Q: What are the two sequences?

A: The target is the bacterial very short patch repair endonuclease: MSPEKRSAVMARIKGRDTGPERAVAEALRARGWDFETHARDLPGRPDILFREAGVAVFVDGDFWHGWKFPQWKDKLSEKWEAKIEANRQRDARNFRRLRRAGWRVVRIWEHQIGRDLPACIARIESLLPPCDGACIGSVTTRG

The starting binder is a 64-residue minibinder: PPPPPLEDMSAEEYLELARELRRAIRRIRRRIRRNDRNSRFYGFILRMFGNPLREALELARALQ

A model of the two together, with the target as the first chain:
Amino acid sequence: MSPEKRSAVMARIKGRDTGPERAVAEALRARGWDFETHARDLPGRPDILFREAGVAVFVDGDFWHGWKFPQWKDKLSEKWEAKIEANRQRDARNFRRLRRAGWRVVRIWEHQIGRDLPACIARIESLLPPCDGACIGSVTTRG
Amino acid sequence: PPPPPLEDMSAEEYLELARELRRAIRRIRRRIRRNDRNSRFYGFILRMFGNPLREALELARALQ
């Protein structure tokens, strides 16, 4: 495989991670919120970040991040079980670091988005100050 | 999200994962056919394994 093709495939992997993430981001924007995406300066690189409000949002795939993993880990060989467990431990470390730094961390699983996107948005909004949109994603004084 | 192990996987590793997921799906389907008490949970797992199986096959093909 050429380096260019491998790069395109890796960008597709990152793009596939945006499917459920895009749905959440678009819904938040439609409700008037302003936020950063793919914050690279924070542990775990939150998919959506409300910097002024101190809220970090992770949109995580069920399989690779191990939704209810203890209940299905025996369906995998030791190699793949170890990879999922390593991801779970890395996630826990990243969330702990964020919380210790004062961030509130919201994890949204991909199946939750498919089942009830409005409920996912409500969970995020419950951690934001009560306003009609962009107030928290940016500090605005417009009248 | 955090980088998954996908960033460092070869085409051969994706095919290996696909074989694993196929085997797991077949085992779960047999349990469902036997009217196992956990059939609703197994239905969830089948859906959860189906996406990464499809993706692993696509990525393996693209990397070859």

Q: Where does it sit?

A: Its opening loop and two helices cover an aromatic patch formed by the target's F63, W64, W67, W72 and W80, bordered by K75, K79 and K83. All structures and binding effects here come from computation, not laboratory measurement.

Q: Would a variant with P4R, E20I and P52A bind more weakly or more strongly than the starting design?

A: More strongly, the prediction says. In helix 1, I20 trades glutamate's hydrogen bonds to target S77 for nonpolar contact with L76, which may suit this spot better. R4 in the loop only grazes the target. A52 keeps proline's contact with target F63 and may steady helix 2. No swap can take sole credit, and together they give the parent sequence for what follows.

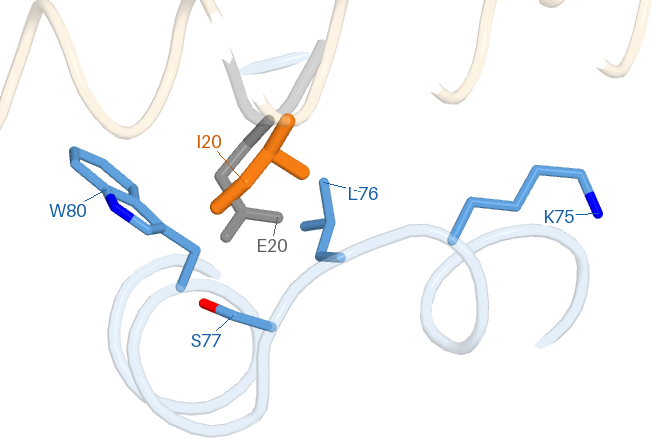
E20I near target K75, L76, S77 and W80, with the old side chain gray, the new one orange and target residues blue. The close-ups each come from a single predicted structure, whose polar contacts are dashed; a bond that most other predictions lack is treated as absent in the text.

Q: Would Y14L count as an affinity-maturing change?

A: No, predicted affinity stays flat. The helix 1 tyrosine rests on target W80, whereas leucine finds no lasting partner. Binder I20 reaches W80 instead, perhaps compensating. The parent sequence stays.

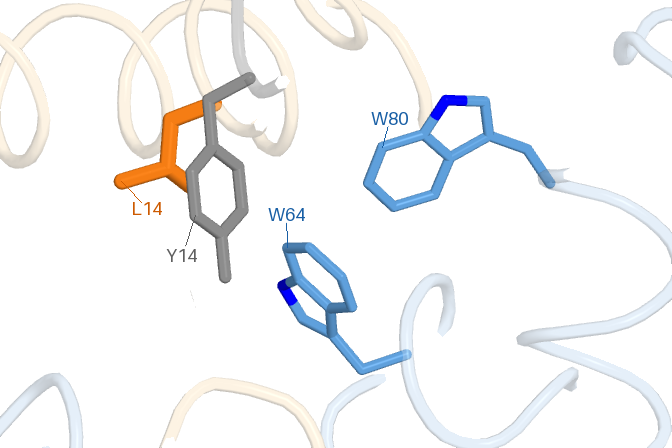
Y14L with target W64 and W80.

Q: Do R4Y, F44W and L59W cost any binding?

A: No, modelled binding holds. Y4 lies against target G44, R45 and R90. In helix 2, W44 keeps target W67 but exchanges D62 and H111 for W72, while W59 spreads over target M10, I13 and W64. The larger rings bring no net benefit and are not kept.

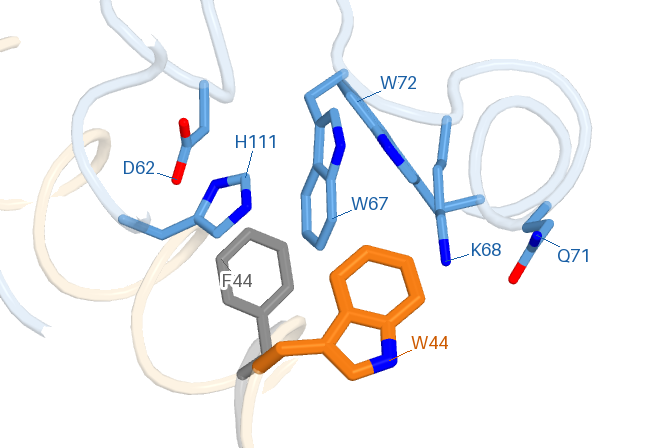
F44W with target D62, W67, W72 and H111.

Q: How would binding shift with P5N and L17H?

A: It is expected to weaken, so both are dropped. Loop position 5 is marginal with either residue. H17 in helix 1 meets the same target rings as leucine, F63, W64 and W80, but a polar side chain plausibly fits that greasy pocket poorly. Binder I20 and I28 also lose target L76 and K75, respectively.

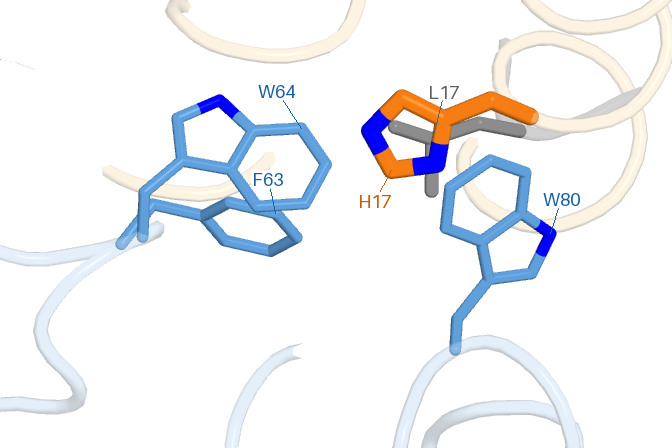
L17H among target F63, W64 and W80.

Q: What does E16R do to affinity?

A: Nothing discernible is predicted. A salt bridge from helix 1 to target K79 becomes a pairing of like charges, suggesting that this bridge contributes little. The parent sequence keeps E16.

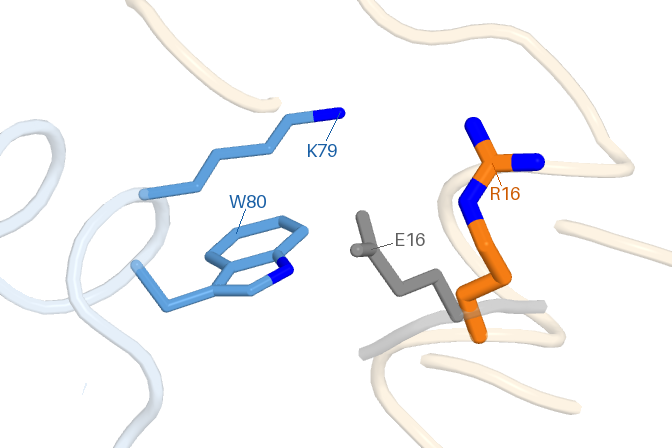
E16R beside target K79 and W80.

Q: Is the E13Q, I45Y and E55R variant enhancing, reducing or neutral?

A: Affinity-reducing, as computed. Q13 in helix 1 gives up a salt bridge to target K79. In helix 2, Y45 adds a hydrogen bond to target Q71, and R55 exchanges one with target W64 for one with the target's I13 backbone. The binder shifts, and the new bonds apparently fail to offset the losses. None is retained.

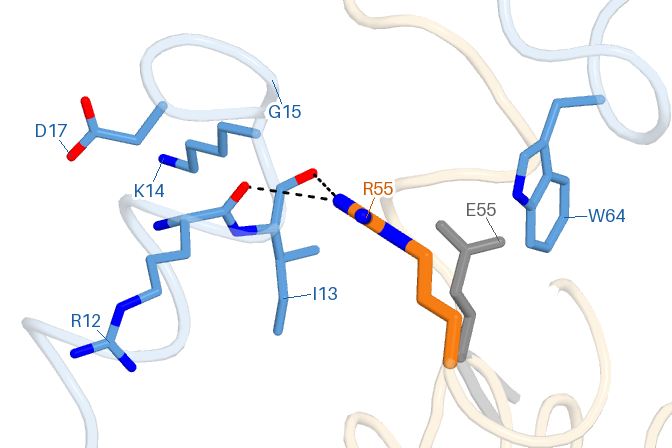
E55R with target I13, D17 and W64.

Q: Would P2D, M48V and F49M bind more weakly or more strongly?

A: Probably neither; the predictions are roughly equal. D2 in the loop only brushes the target. In helix 2, V48 preserves contact with target D62, F63 and W72, while M49 keeps W72 and K75 but loses F63. These hydrophobic replacements seem tolerated, though the parent sequence stands.

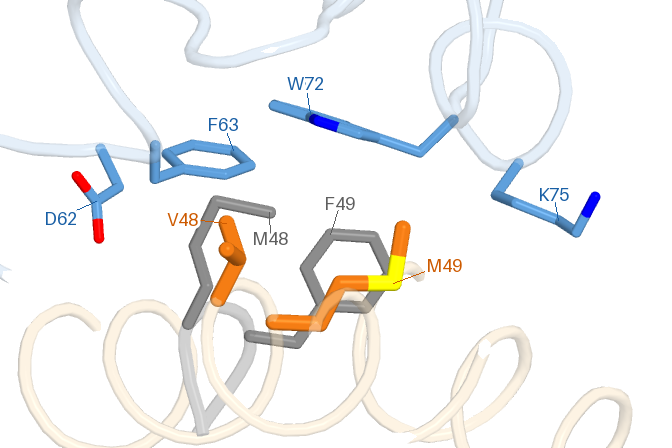
M48V and F49M against target D62, F63, W72 and K75.

Q: Would P2Q, L6W and A24D mature affinity?

A: No, they erode predicted affinity and are discarded. W6 in the loop gains target W64 and H65, while Q2 and D24 hardly engage. Binder I20 and I28 again lose their contacts. Aspartate, a poor helix former, may unsettle helix 1 between them, but its effect is not isolated.

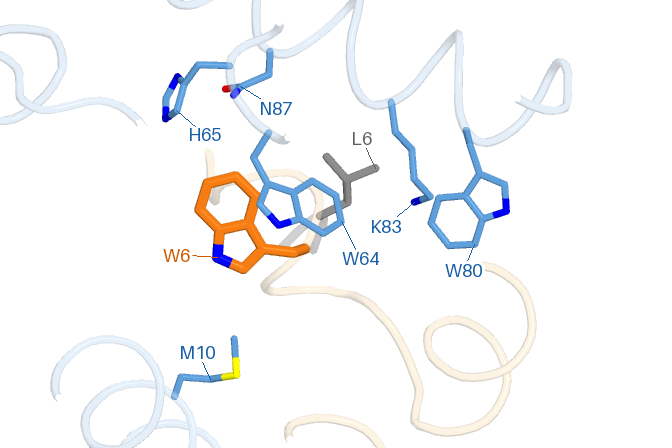
L6W with target W64, H65, W80 and N87.

Q: Is there a binding cost to A62W?

A: None is predicted, nor any gain. Near the end of helix 2, tryptophan keeps alanine's contact with target V9 and adds R12. This edge seems to accept bulk without rewarding it, and A62 stays.

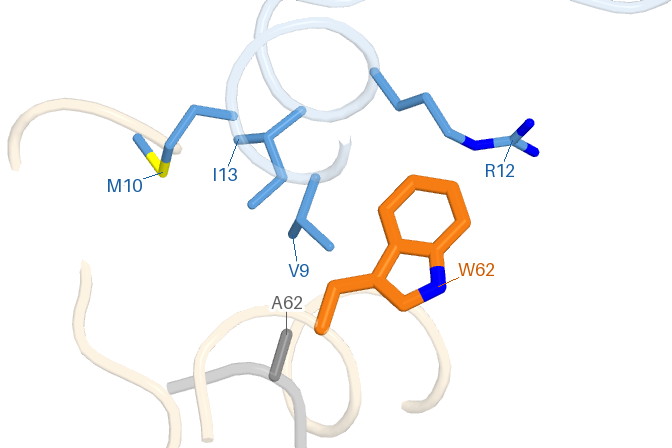
A62W beside target V9 and R12.

Q: Which way would E16M, A24L and E58A move binding?

A: Toward weaker binding, by prediction. M16 forfeits the salt bridge to target K79, L24 leans on target K75, and A58 in helix 2 lets go of target I13. Since E16R is tolerated, the bridge alone is an unlikely cause; binder I20 losing target L76 may contribute. The parent sequence is unchanged.

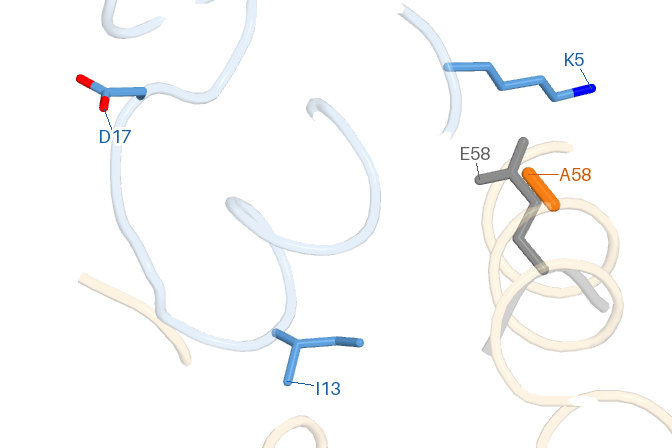
E58A near target K5, I13 and D17.

Q: How do P5G and L59F affect affinity?

A: Computed affinity increases. Leucine at 59 merely skims target M10, whereas phenylalanine settles against target V9, R12 and I13, a largely nonpolar surface suited to a ring. G5 makes little contact but may loosen the loop, where binder P3 now reaches target H65 and N87. Either could be responsible, and both enter the parent sequence.

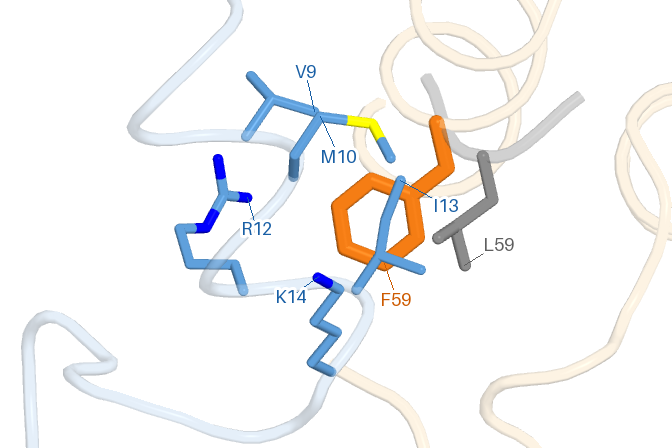
L59F with target V9, M10, R12 and I13.

Q: How would you classify P2I, E13F and E55M?

A: Neutral in the predictions. I2 moves from target W64 to the target's M10 and I13. F13 replaces the salt bridge with nonpolar contact along target K79 and adds a backbone hydrogen bond to W80. M55 rests on target W64 but loses glutamate's bonds to it and R12. The binder repositions, gains and losses seem to cancel, and nothing carries forward.

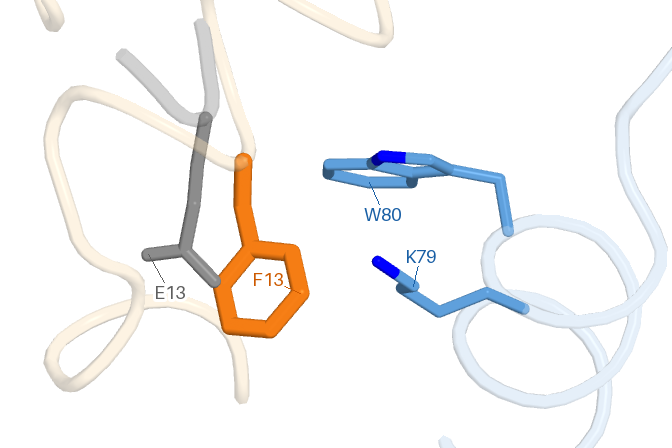
E13F against target K79 and W80.

Q: Would E7L and E58L make binding weaker or stronger?

A: It is expected to stay about equal. Loop position 7 has no stable partner either way. L58 keeps target V9 but drops a salt bridge to R12, which therefore looks dispensable. Neither swap is adopted.

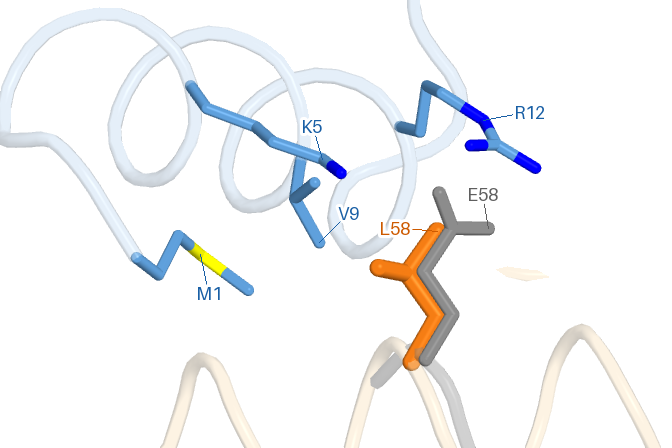
E58L near target V9 and R12.

Q: Is L63R an affinity-maturing swap?

A: No, modelled affinity is level. The end of helix 2 releases target M10 and I13. Meanwhile the binder shifts and its R4 forms a salt bridge with target D47, possibly making up the difference. L63 remains.

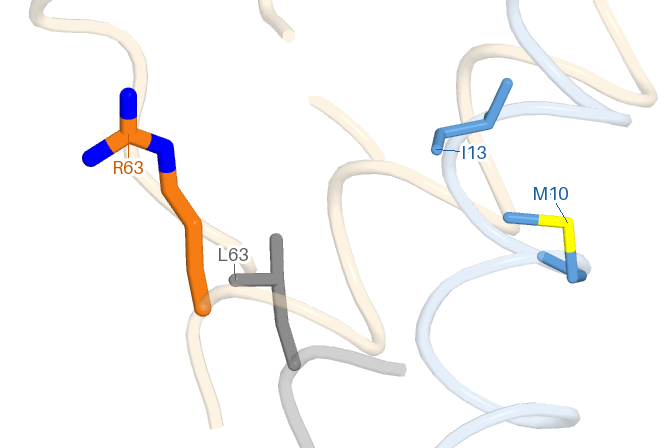
L63R with target M10 and I13.

Q: Do P1G and E58D sacrifice any binding?

A: No, it holds in the prediction. G1 leaves target T18, and the shorter D58 loses both close contact with target V9 and the bridge to R12. Both positions appear peripheral, and the parent sequence stays.

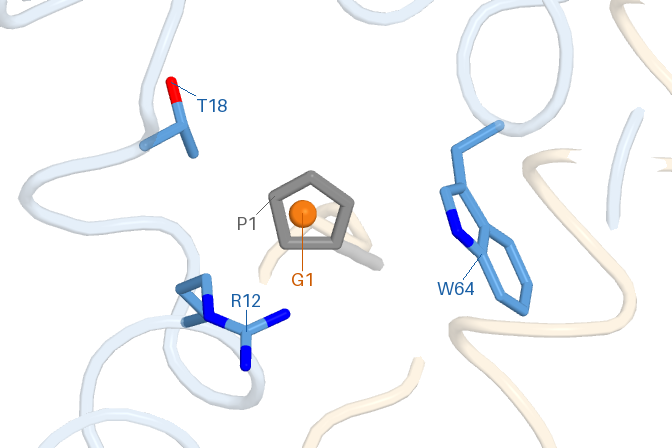
P1G near target R12, T18 and W64.

Q: How would binding respond to L21R, F44L and F59V?

A: It is predicted to weaken sharply. R21 in helix 1 abandons target F63, L44 retains only target W67, and V59 only target I13. The binder also shifts. Adding charge beside the aromatic patch while removing two rings probably undermines hydrophobic packing, though the blame cannot be divided. All are set aside.

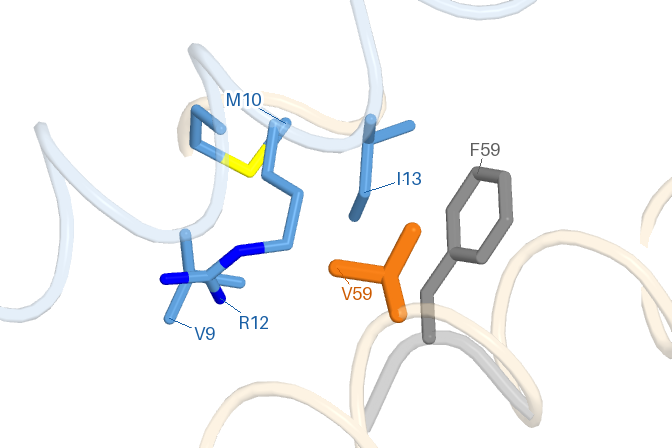
F59V with target V9, M10, R12 and I13.

Q: What is the effect of E13I, M48V and A52I?

A: Predicted affinity decreases, so none is kept. Binder I13 loses the bridge to target K79, V48 loses target W72, and I52 still meets target F63. M48V also appears in a neutral variant, so context seems to matter. Isoleucine may crowd position 52, as nearby binder E55 loses its hydrogen bond to target W64.

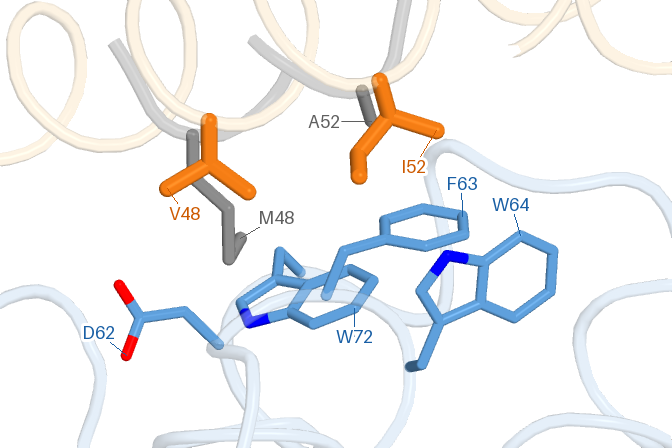
M48V and A52I with target D62, F63, W64 and W72.

Q: Is L6Y enhancing, reducing or neutral?

A: Affinity-enhancing, by prediction, and it is kept. Leucine touches only target W64; tyrosine also reaches W80 and N87 and hydrogen-bonds to the W64 backbone. Its ring and polar tip seem to suit this mixed surface. The binder shifts, its P3 leaves target H65 and N87, and its R4 forms a salt bridge with target D60. This swap is made alone, so the gain is its own, directly or through that rearrangement.

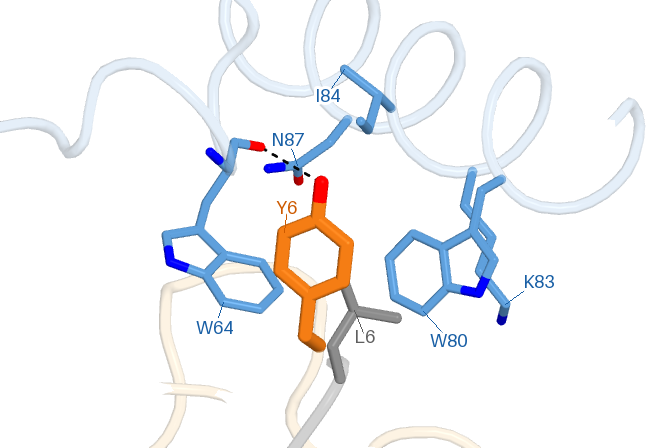
L6Y among target W64, W80, K83, I84 and N87.

Q: Which design is best overall?

A: The one carrying P4R, P5G, L6Y, E20I, P52A and L59F, predicted to bind far better than the start: PPPRGYEDMSAEEYLELARILRRAIRRIRRRIRRNDRNSRFYGFILRMFGNALREALEFARALQ

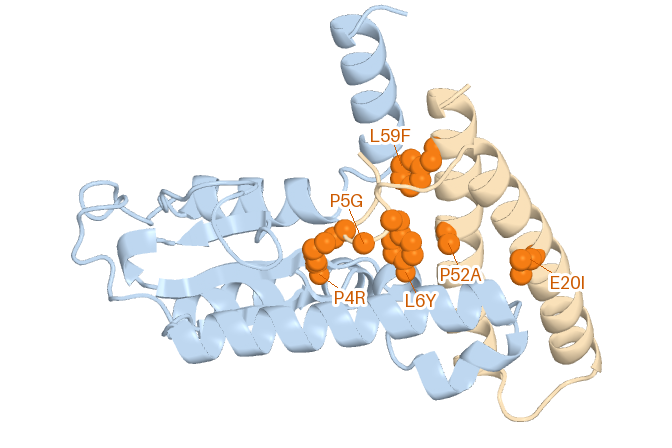
The final complex, with the target pale blue, the binder pale orange and changed side chains as orange spheres.

Q: What does this target want from a binder?

A: The predictions favor hydrophobic cover for its aromatic patch: binder L17 and L21 around target F63, with F44, I45, M48 and F49 spanning W67, W72 and F63. They favor tyrosine at binder position 6, which supplies both a ring and a hydrogen bond. On evidence from grouped swaps, they also favor isoleucine at 20, alanine at 52, glycine at 5, phenylalanine at 59, which ends up against target M10, and arginine at 4, which ends up pairing with target D60 and D91.

The salt bridges from binder positions 16 and 58 look optional, and extra bulk at 62 adds nothing. The predictions caution against polar or charged residues at 17 and 21, against shrinking 44 and 59, and against changing 24, although each warning rests on swaps made in combination.